# Fitting an antibody Fv to the helices of a Tsi6 family protein

This site asks a binder to cover nonpolar and aromatic side chains on a helical surface while accommodating the acidic and basic groups around them. The target is a Tsi6 family immunity protein from Vandammella animalimorsus. Every structure and outcome here comes from computer prediction, and none from an experiment.

Target sequence: MIIEDLLTAIAKAKEMTEFRLNVNRNYGVYIHAKEQLENMQDAVAGKISIDGLVIDIGIMAVKELEASDPEYADALSLAAYLFKQWFSRMS

Starting design: VH: EVQLQQSGPELEKPGASVKISCKASGYTSTTYLMNWVKQSNGKSLEWIGNIFTKPGYASYNQKFKGRATLTVDKSSSTAYMQLKSLTSEDSAVYYCARQGVFGGTKFYWGQGTTLTVSS VL: DIQMTQSPASLSASVGETVTITCRASKNIINELAWYQQKQGKSPQLLVYNANNLNEGVPSRFSGSGSGTQFSLKINSLQPEDFGSYYCQHYYVDPYTFGGGTKLEIK

Co-folded model of the target and the binder:
Amino acid sequence: MIIEDLLTAIAKAKEMTEFRLNVNRNYGVYIHAKEQLENMQDAVAGKISIDGLVIDIGIMAVKELEASDPEYADALSLAAYLFKQWFSRMS
Amino acid sequence: EVQLQQSGPELEKPGASVKISCKASGYTSTTYLMNWVKQSNGKSLEWIGNIFTKPGYASYNQKFKGRATLTVDKSSSTAYMQLKSLTSEDSAVYYCARQGVFGGTKFYWGQGTTLTVSS
Amino acid sequence: DIQMTQSPASLSASVGETVTITCRASKNIINELAWYQQKQGKSPQLLVYNANNLNEGVPSRFSGSGSGTQFSLKINSLQPEDFGSYYCQHYYVDPYTFGGGTKLEIK
């Protein structure tokens, strides 16, 4: 239930990040987002440990993207929120 | 500072539905959780559910699932809670409470909406 | 569901006294706990968030402490305006739940 919504949200956010990286491959916001989304996906898949994993993409979305790229900010925020909910259930 | 204004008191009959609104004002992020809370007899506080405003992802307390519906209208900064199939047990004060999601977990409460369900 | 056990249910105290209200969570909630004050006929008002962060505008005689499953709200040197009801609430995972409340009355 939550895990399927989370995986869908991560996949959508990753797709939107890749489109933006194809336009600006060196923008630090997009590089950071890609890295964090990959870590989230790997954590859900059990490929990496959740111990010490810090996800700050939601803060970034609000501060950096909410005004200029609201559709992308929404996708990142949803993925970050659902990841926190999944993480809290696993604790 | 965030200000939350709820719609006014409601008087309904058993079996009816009600829709309570909660309008946010003040210059804040549009990314938040809107919580809804029932208070019976001025004492017991029960969480009904919340809705994440982007894109409107809702969670419900099992006690209210199927009867409560949470929605948001992003353009008007208004959240809604609809409660259907009312009984006298639904007579209570209903609050909205805005919760920050990223960068801090403060709660801002509306003034409450009194619902009376009687035959 | 995480249960919040709040004690005492009622408490009588005099102006100038120090009181402590406690909440126990049935599962580890780390620090995701809020304390509220509610005056009769009014909405709850946030006193403390994240267990020990005092909300803006709340007098420094209020303090929160604890983590994991055990939490406390301490009120030093009670003032007349401090009498009312107090609630704890966790926001760790859905459903959120509240303590049963503590009614603080003037002796």

Binder residues are marked VH or VL, and unmarked residues belong to the target. Numbering runs sequentially along each chain, without an antibody numbering scheme. Each variant is built on the current lead, the best design so far, and compared with it.

## VH L33F

VH L33 rests against target Y81. What happens if it becomes phenylalanine?

The variant comes out far behind in the prediction and is dropped. The larger ring may crowd Y81, but the complex is too uncertain to show this.

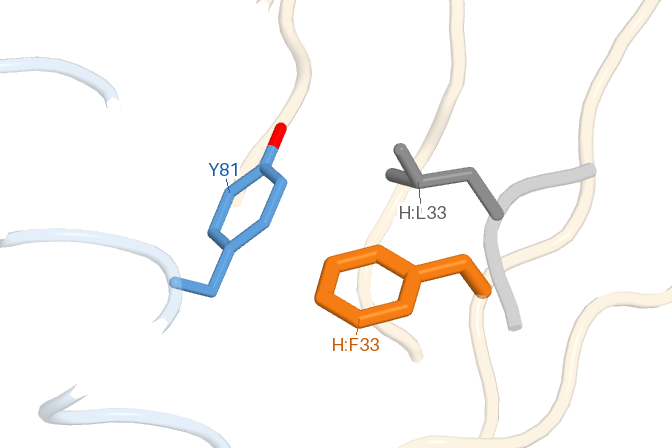
VH L33F beside Y81, with the old side chain in gray, the new one in orange and the target in blue. These views use one predicted model apiece and draw its polar contacts as dashes; only those that persist from model to model count as bonds in the text.

## VH S29T and VL Y92F

VH S29 hydrogen-bonds to E66. VL Y92 lies against S88, hydrogen-bonds to S91 and makes backbone hydrogen bonds to K84 and S88. How do threonine and phenylalanine fare in their places?

Together they are expected to help, and this becomes the current lead. VH T29 only grazes E66, while VL F92 keeps its packing and backbone bond with S88. These contacts do not explain the gain.

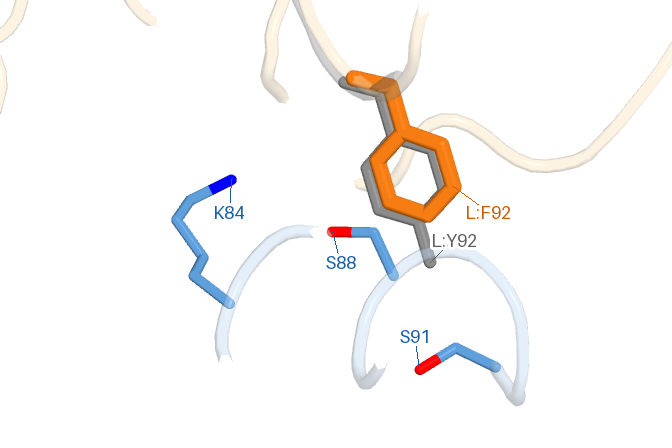
VL Y92F with target K84, S88 and S91.

## VH Y57F

VH Y57 sits against D5, L78 and L82 and hydrogen-bonds to D5. Does its hydroxyl matter?

The prediction comes out about level, so tyrosine stays. Phenylalanine loses the bond but keeps the packing, suggesting that the ring does most of the work.

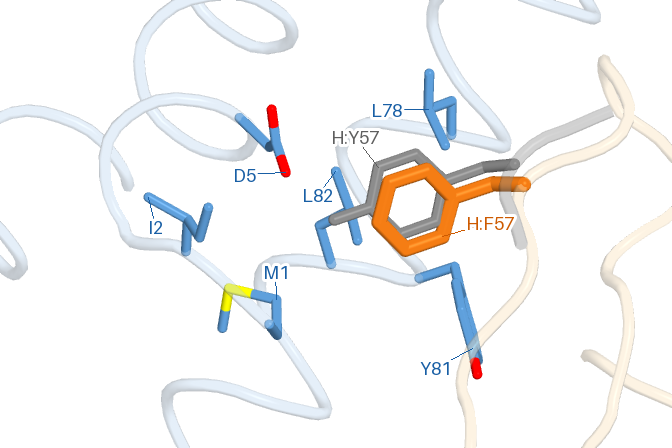
VH Y57F near target D5, L78 and L82.

## VH K54R and VL F92D

VH K54 forms salt bridges with E66 and D74, and VL F92 leans on S88. What do arginine and aspartate do there?

They are expected to hurt, and neither is kept. VH R54 bridges only to D74, VL D92 merely brushes the target, and VH T30 loses its bond to E66. Either mutation could be responsible.

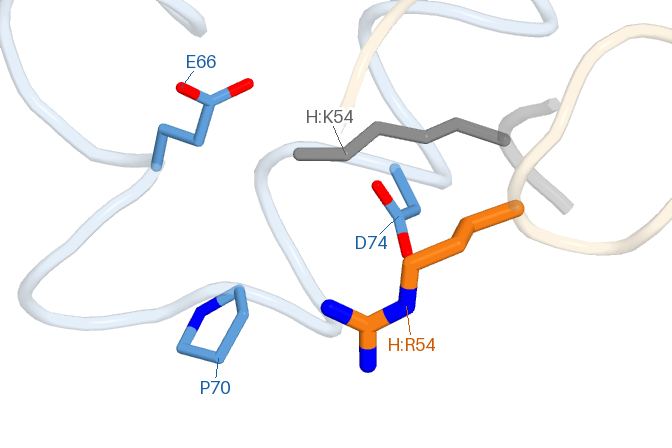
VH K54R with target E66, P70 and D74.

## VH T31S and VH F107H

VH T31 touches V62 and hydrogen-bonds to E66, while VH F107 has no lasting target contact. What follows from serine and histidine?

Little changes in the prediction, and the current lead stands. VH S31 skims E66, and VH H107 stays unengaged. New hydrogen bonds, from VH T30's backbone to E66 and VL Y96 to Q85, may offset the losses.

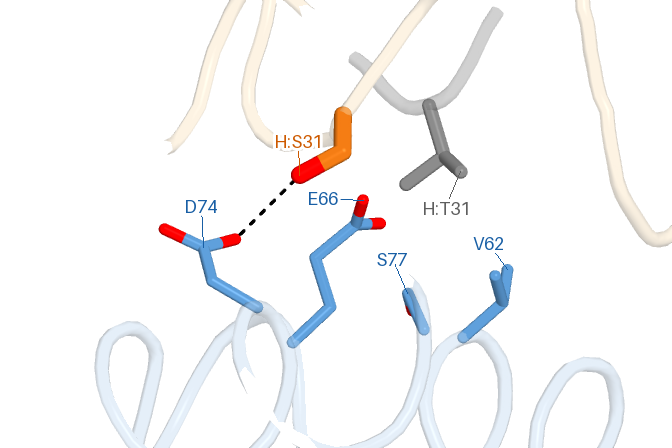
VH T31S among target V62, E66, D74 and S77.

## VH T31I

What if VH T31, with its V62 contact and E66 bond, becomes isoleucine?

The predicted result is roughly a tie, so threonine remains. VH I31 fits against V62, E66 and S77, and backbone bonds appear elsewhere, but this position's bond to E66 goes, as does VH K54's bridge to it. Gains and losses plausibly cancel.

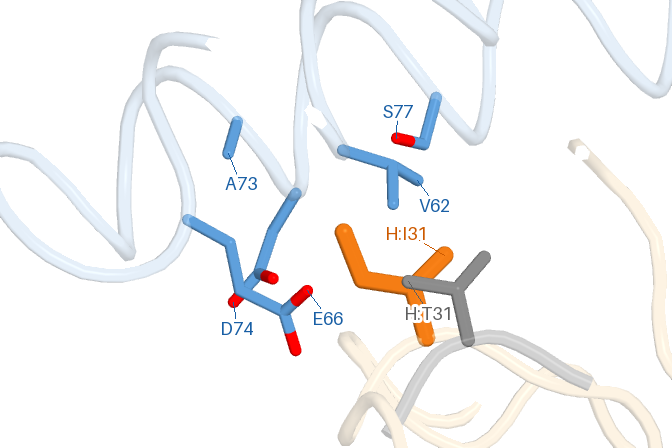
VH T31I near target V62, E66 and S77.

## VH N50T and VL F92E

VH N50 just reaches Y81, and VL F92 rests on S88. How do threonine and glutamate compare?

This pair comes out behind in the prediction and is set aside. VH T50 has no stable contact, VL E92 scarcely meets S88, and VL E32 loses its salt bridge to K84. Replacing a ring with a charge may unsettle this edge, though that mutation is not isolated.

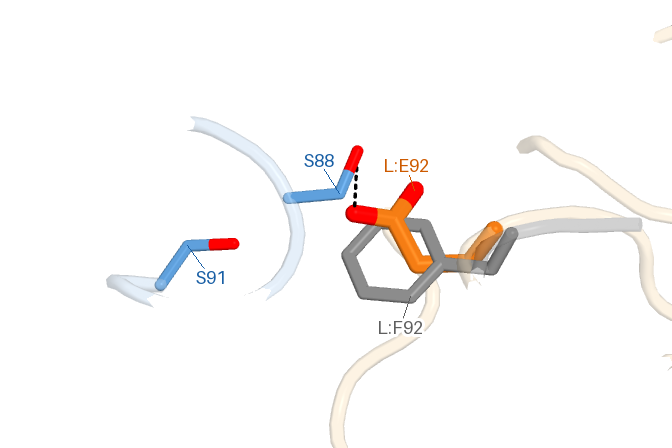
VL F92E with target S88 and S91.

## VH F52E and VL V93Q

VH F52 covers S77, L78 and Y81, while VL V93 touches R89. What is the effect of glutamate and glutamine?

They are expected to hurt badly and are discarded. No reliable arrangement of the complex emerges. Burying a charge against L78 and Y81 is a likely cost, though VL V93Q may contribute.

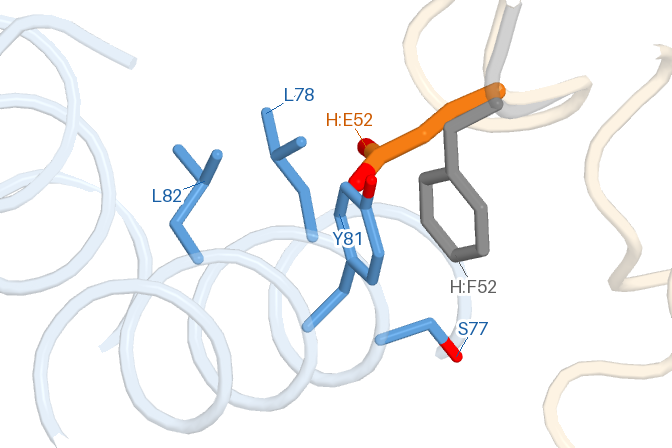
VH F52E laid onto the earlier design's pose, with target S77, L78, Y81 and L82.

## VH T31L and VL F92I

VH T31 meets V62 and E66, and VL F92 meets S88. Where do leucine and isoleucine leave the design?

It falls behind in the prediction, so the current lead holds. VH L31 contacts V62, E66 and D74, while VH K54 loses its E66 bridge. VL I92 still touches S88, but its backbone bond moves to Q85. Since VH position 31 tolerates other mutations, the lost VL ring is the likelier cause.

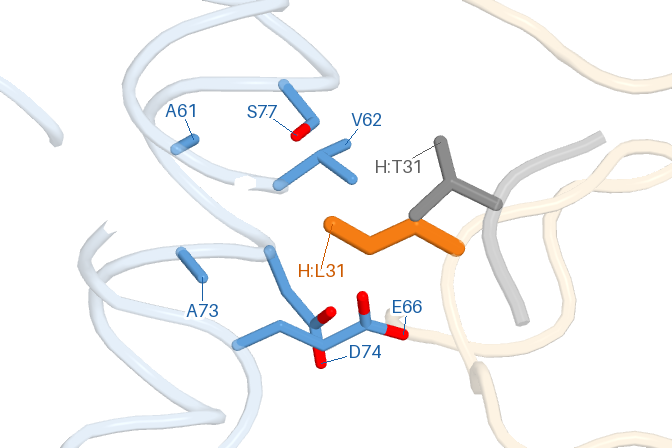
VH T31L near target V62, E66 and D74.

## VH L33F on the current lead

VH L33 still lies against Y81. How does phenylalanine behave alongside VH T29 and VL F92?

Again it is expected to hurt greatly, and leucine stays. VH F33 reaches Y81, but VH F52 loses that contact, and VH T30 and VH K54 lose their bonds to E66. The extra bulk seems to displace its neighbors.

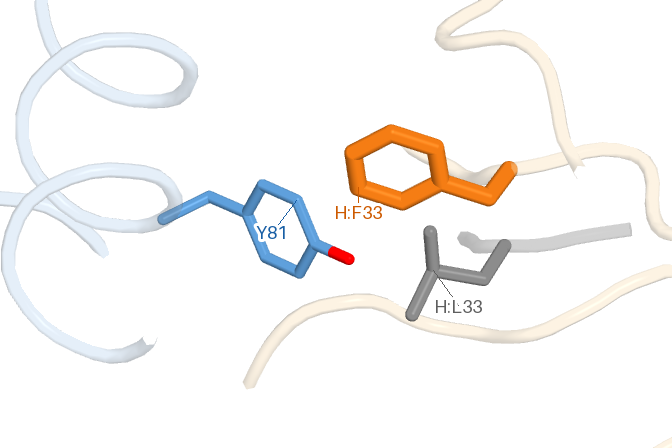
VH L33F beside target Y81.

## VH G100R

VH G100, in CDR-H3, makes no consistent target contact. Does arginine change anything?

The variant comes out ahead in the prediction and becomes the current lead. VH R100 has no stable contact either. VH T31 gains contact with S77 and VL D94 a backbone bond to Q85, while VH K54 loses its salt bridges. The benefit may be indirect, perhaps through loop shape.

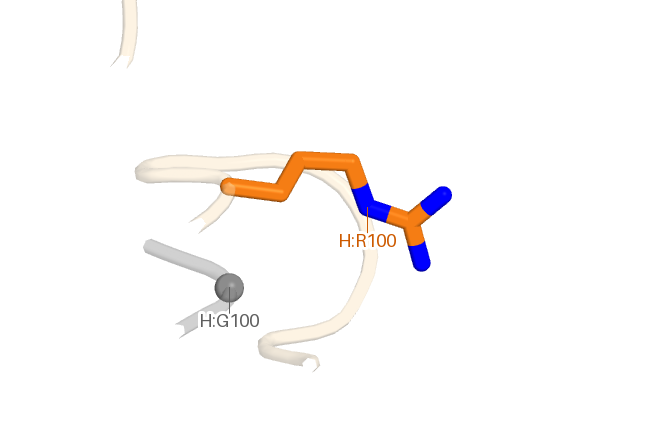
VH G100R, with no target residue close enough to draw.

## VH F52L and VL V93L

VH F52 spans S77, L78 and Y81, and VL V93 now touches S88 and R89. What if both become leucine?

The mutations are expected to hurt and are not kept. VH L52 loses S77, and VL L93 loses S88. Nonpolar character alone appears insufficient without a matching shape, though either position could account for the decline.

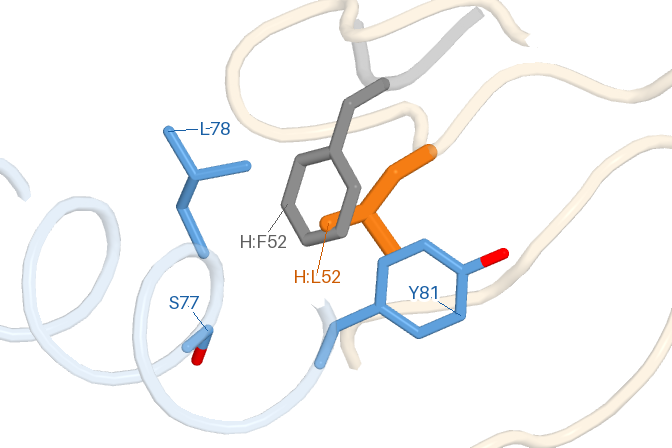
VH F52L with target S77, L78 and Y81.

## VH L33G and VH Y57G

VH L33 contacts Y81, and VH Y57 contacts D5, L78 and L82. How does the design respond to glycine at both?

It lands far behind in the prediction, with no trustworthy model of the complex, and the current lead stays. Lost nonpolar packing and looser loops are both plausible reasons.

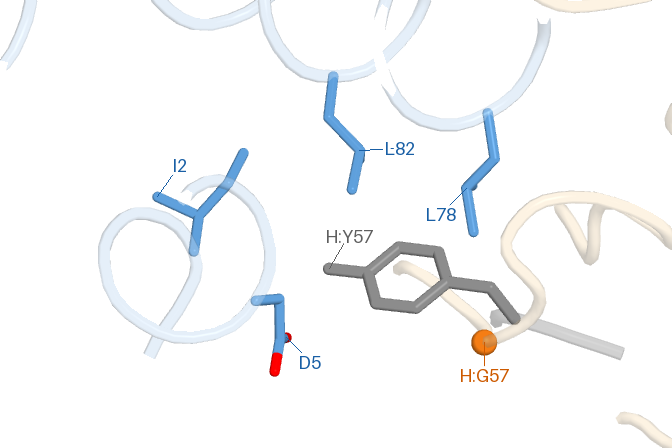
VH Y57G laid onto the earlier design's pose, with target I2, D5, L78 and L82.

## VH Y32K and VH G103L

Neither VH Y32 nor VH G103 consistently touches the target. What comes of lysine and leucine there?

The pair is expected to help and is carried forward. VH K32 forms salt bridges with E66 and D74, and VH L103 settles against V62 and K63. VH N50 gains a hydrogen bond to Y81, which VH F102 no longer lies against. Charge pairing and added packing may both contribute, but their shares are unknown.

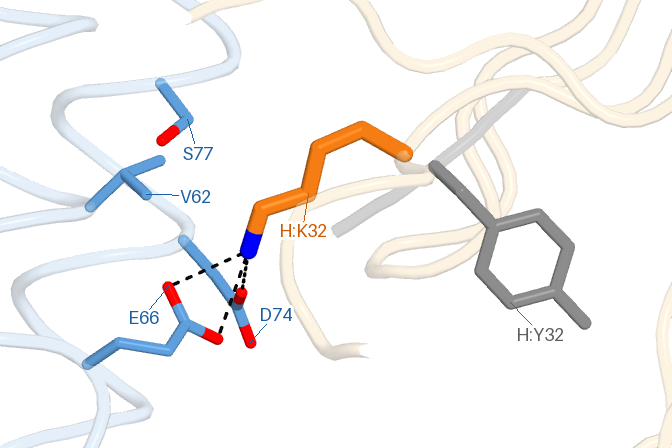
VH Y32K with target V62, E66, D74 and S77.

## VL F92Y

VL F92 now rests on S88 and makes backbone bonds to K84 and S88. What does restoring the hydroxyl do?

The designs are about even in the prediction, so phenylalanine stays. Tyrosine makes the same contacts, suggesting that either ring serves.

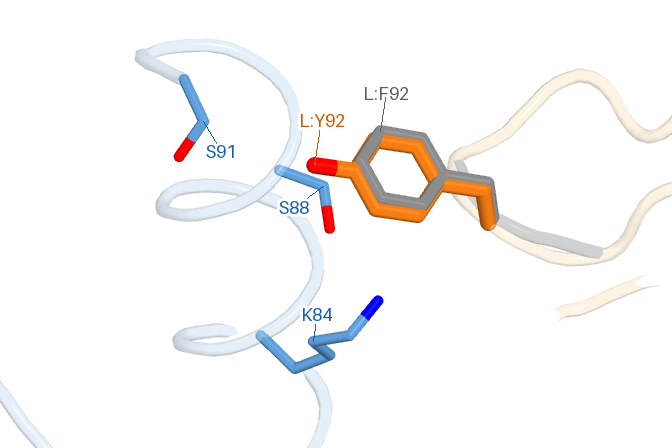
VL F92Y with target K84, S88 and S91.

## VH T29I and VH F102L

VH T29 now sits against E66, and VH F102 nestles among G58, I59, V62, S77 and A80. How do isoleucine and leucine fare?

The variant comes out far behind in the prediction and is dropped. VH I29 loses its contact, and VH L102 reaches only G58 and I59. Leucine probably underfills the ring's space, although the mutations are not separated.

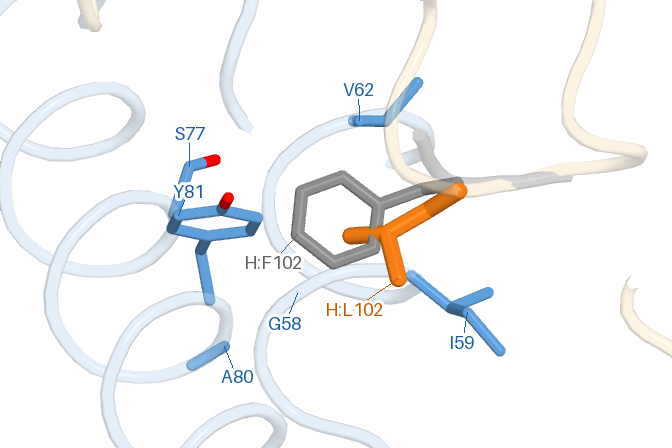
VH F102L near target G58, I59, V62, S77 and A80.

## What this target wants from a binder

The best design carries VH S29T, VH Y32K, VH G100R, VH G103L and VL Y92F. It comes out far ahead of the start in the prediction, with a confidently modelled interface.

Final design: VH: EVQLQQSGPELEKPGASVKISCKASGYTTTTKLMNWVKQSNGKSLEWIGNIFTKPGYASYNQKFKGRATLTVDKSSSTAYMQLKSLTSEDSAVYYCARQRVFLGTKFYWGQGTTLTVSS VL: DIQMTQSPASLSASVGETVTITCRASKNIINELAWYQQKQGKSPQLLVYNANNLNEGVPSRFSGSGSGTQFSLKINSLQPEDFGSYYCQHYFVDPYTFGGGTKLEIK

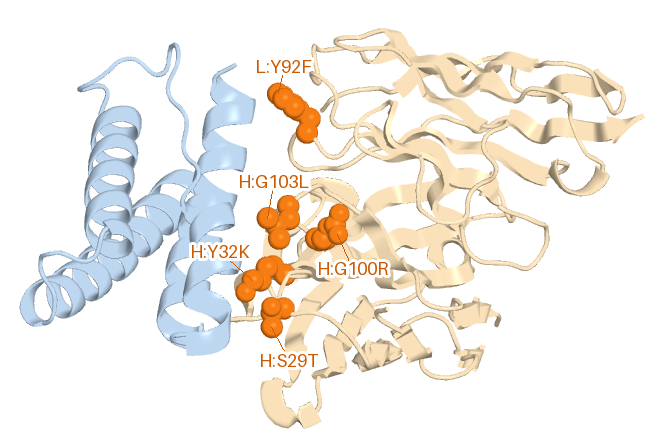
The final complex, with the target pale blue, the binder pale orange and side chains that differ from the start as orange spheres.

The predictions favor a closely fitted nonpolar core: aromatic rings at VH 52 and VH 57 around L78, another at VH 102 among I59, V62 and A80, and leucine at VH 33 against Y81. Beside it, they favor lysine at VH 32 facing E66 and D74, together with leucine at VH 103 against V62 and K63. Arginine is preferred to glycine at VH 100, despite lacking a direct partner.

At the VL edge, the favored design has a ring at VL 92 against S88, with acidic VL E32 and VL D94 paired to K84 and R89, though those acids are never varied. VH 31 and the VH Y57 hydroxyl appear more forgiving. The predictions argue against a bulky ring at VH 33 and, on the less certain evidence of paired mutations, against shrinking the core side chains or placing acids at VH 52 or VL 92.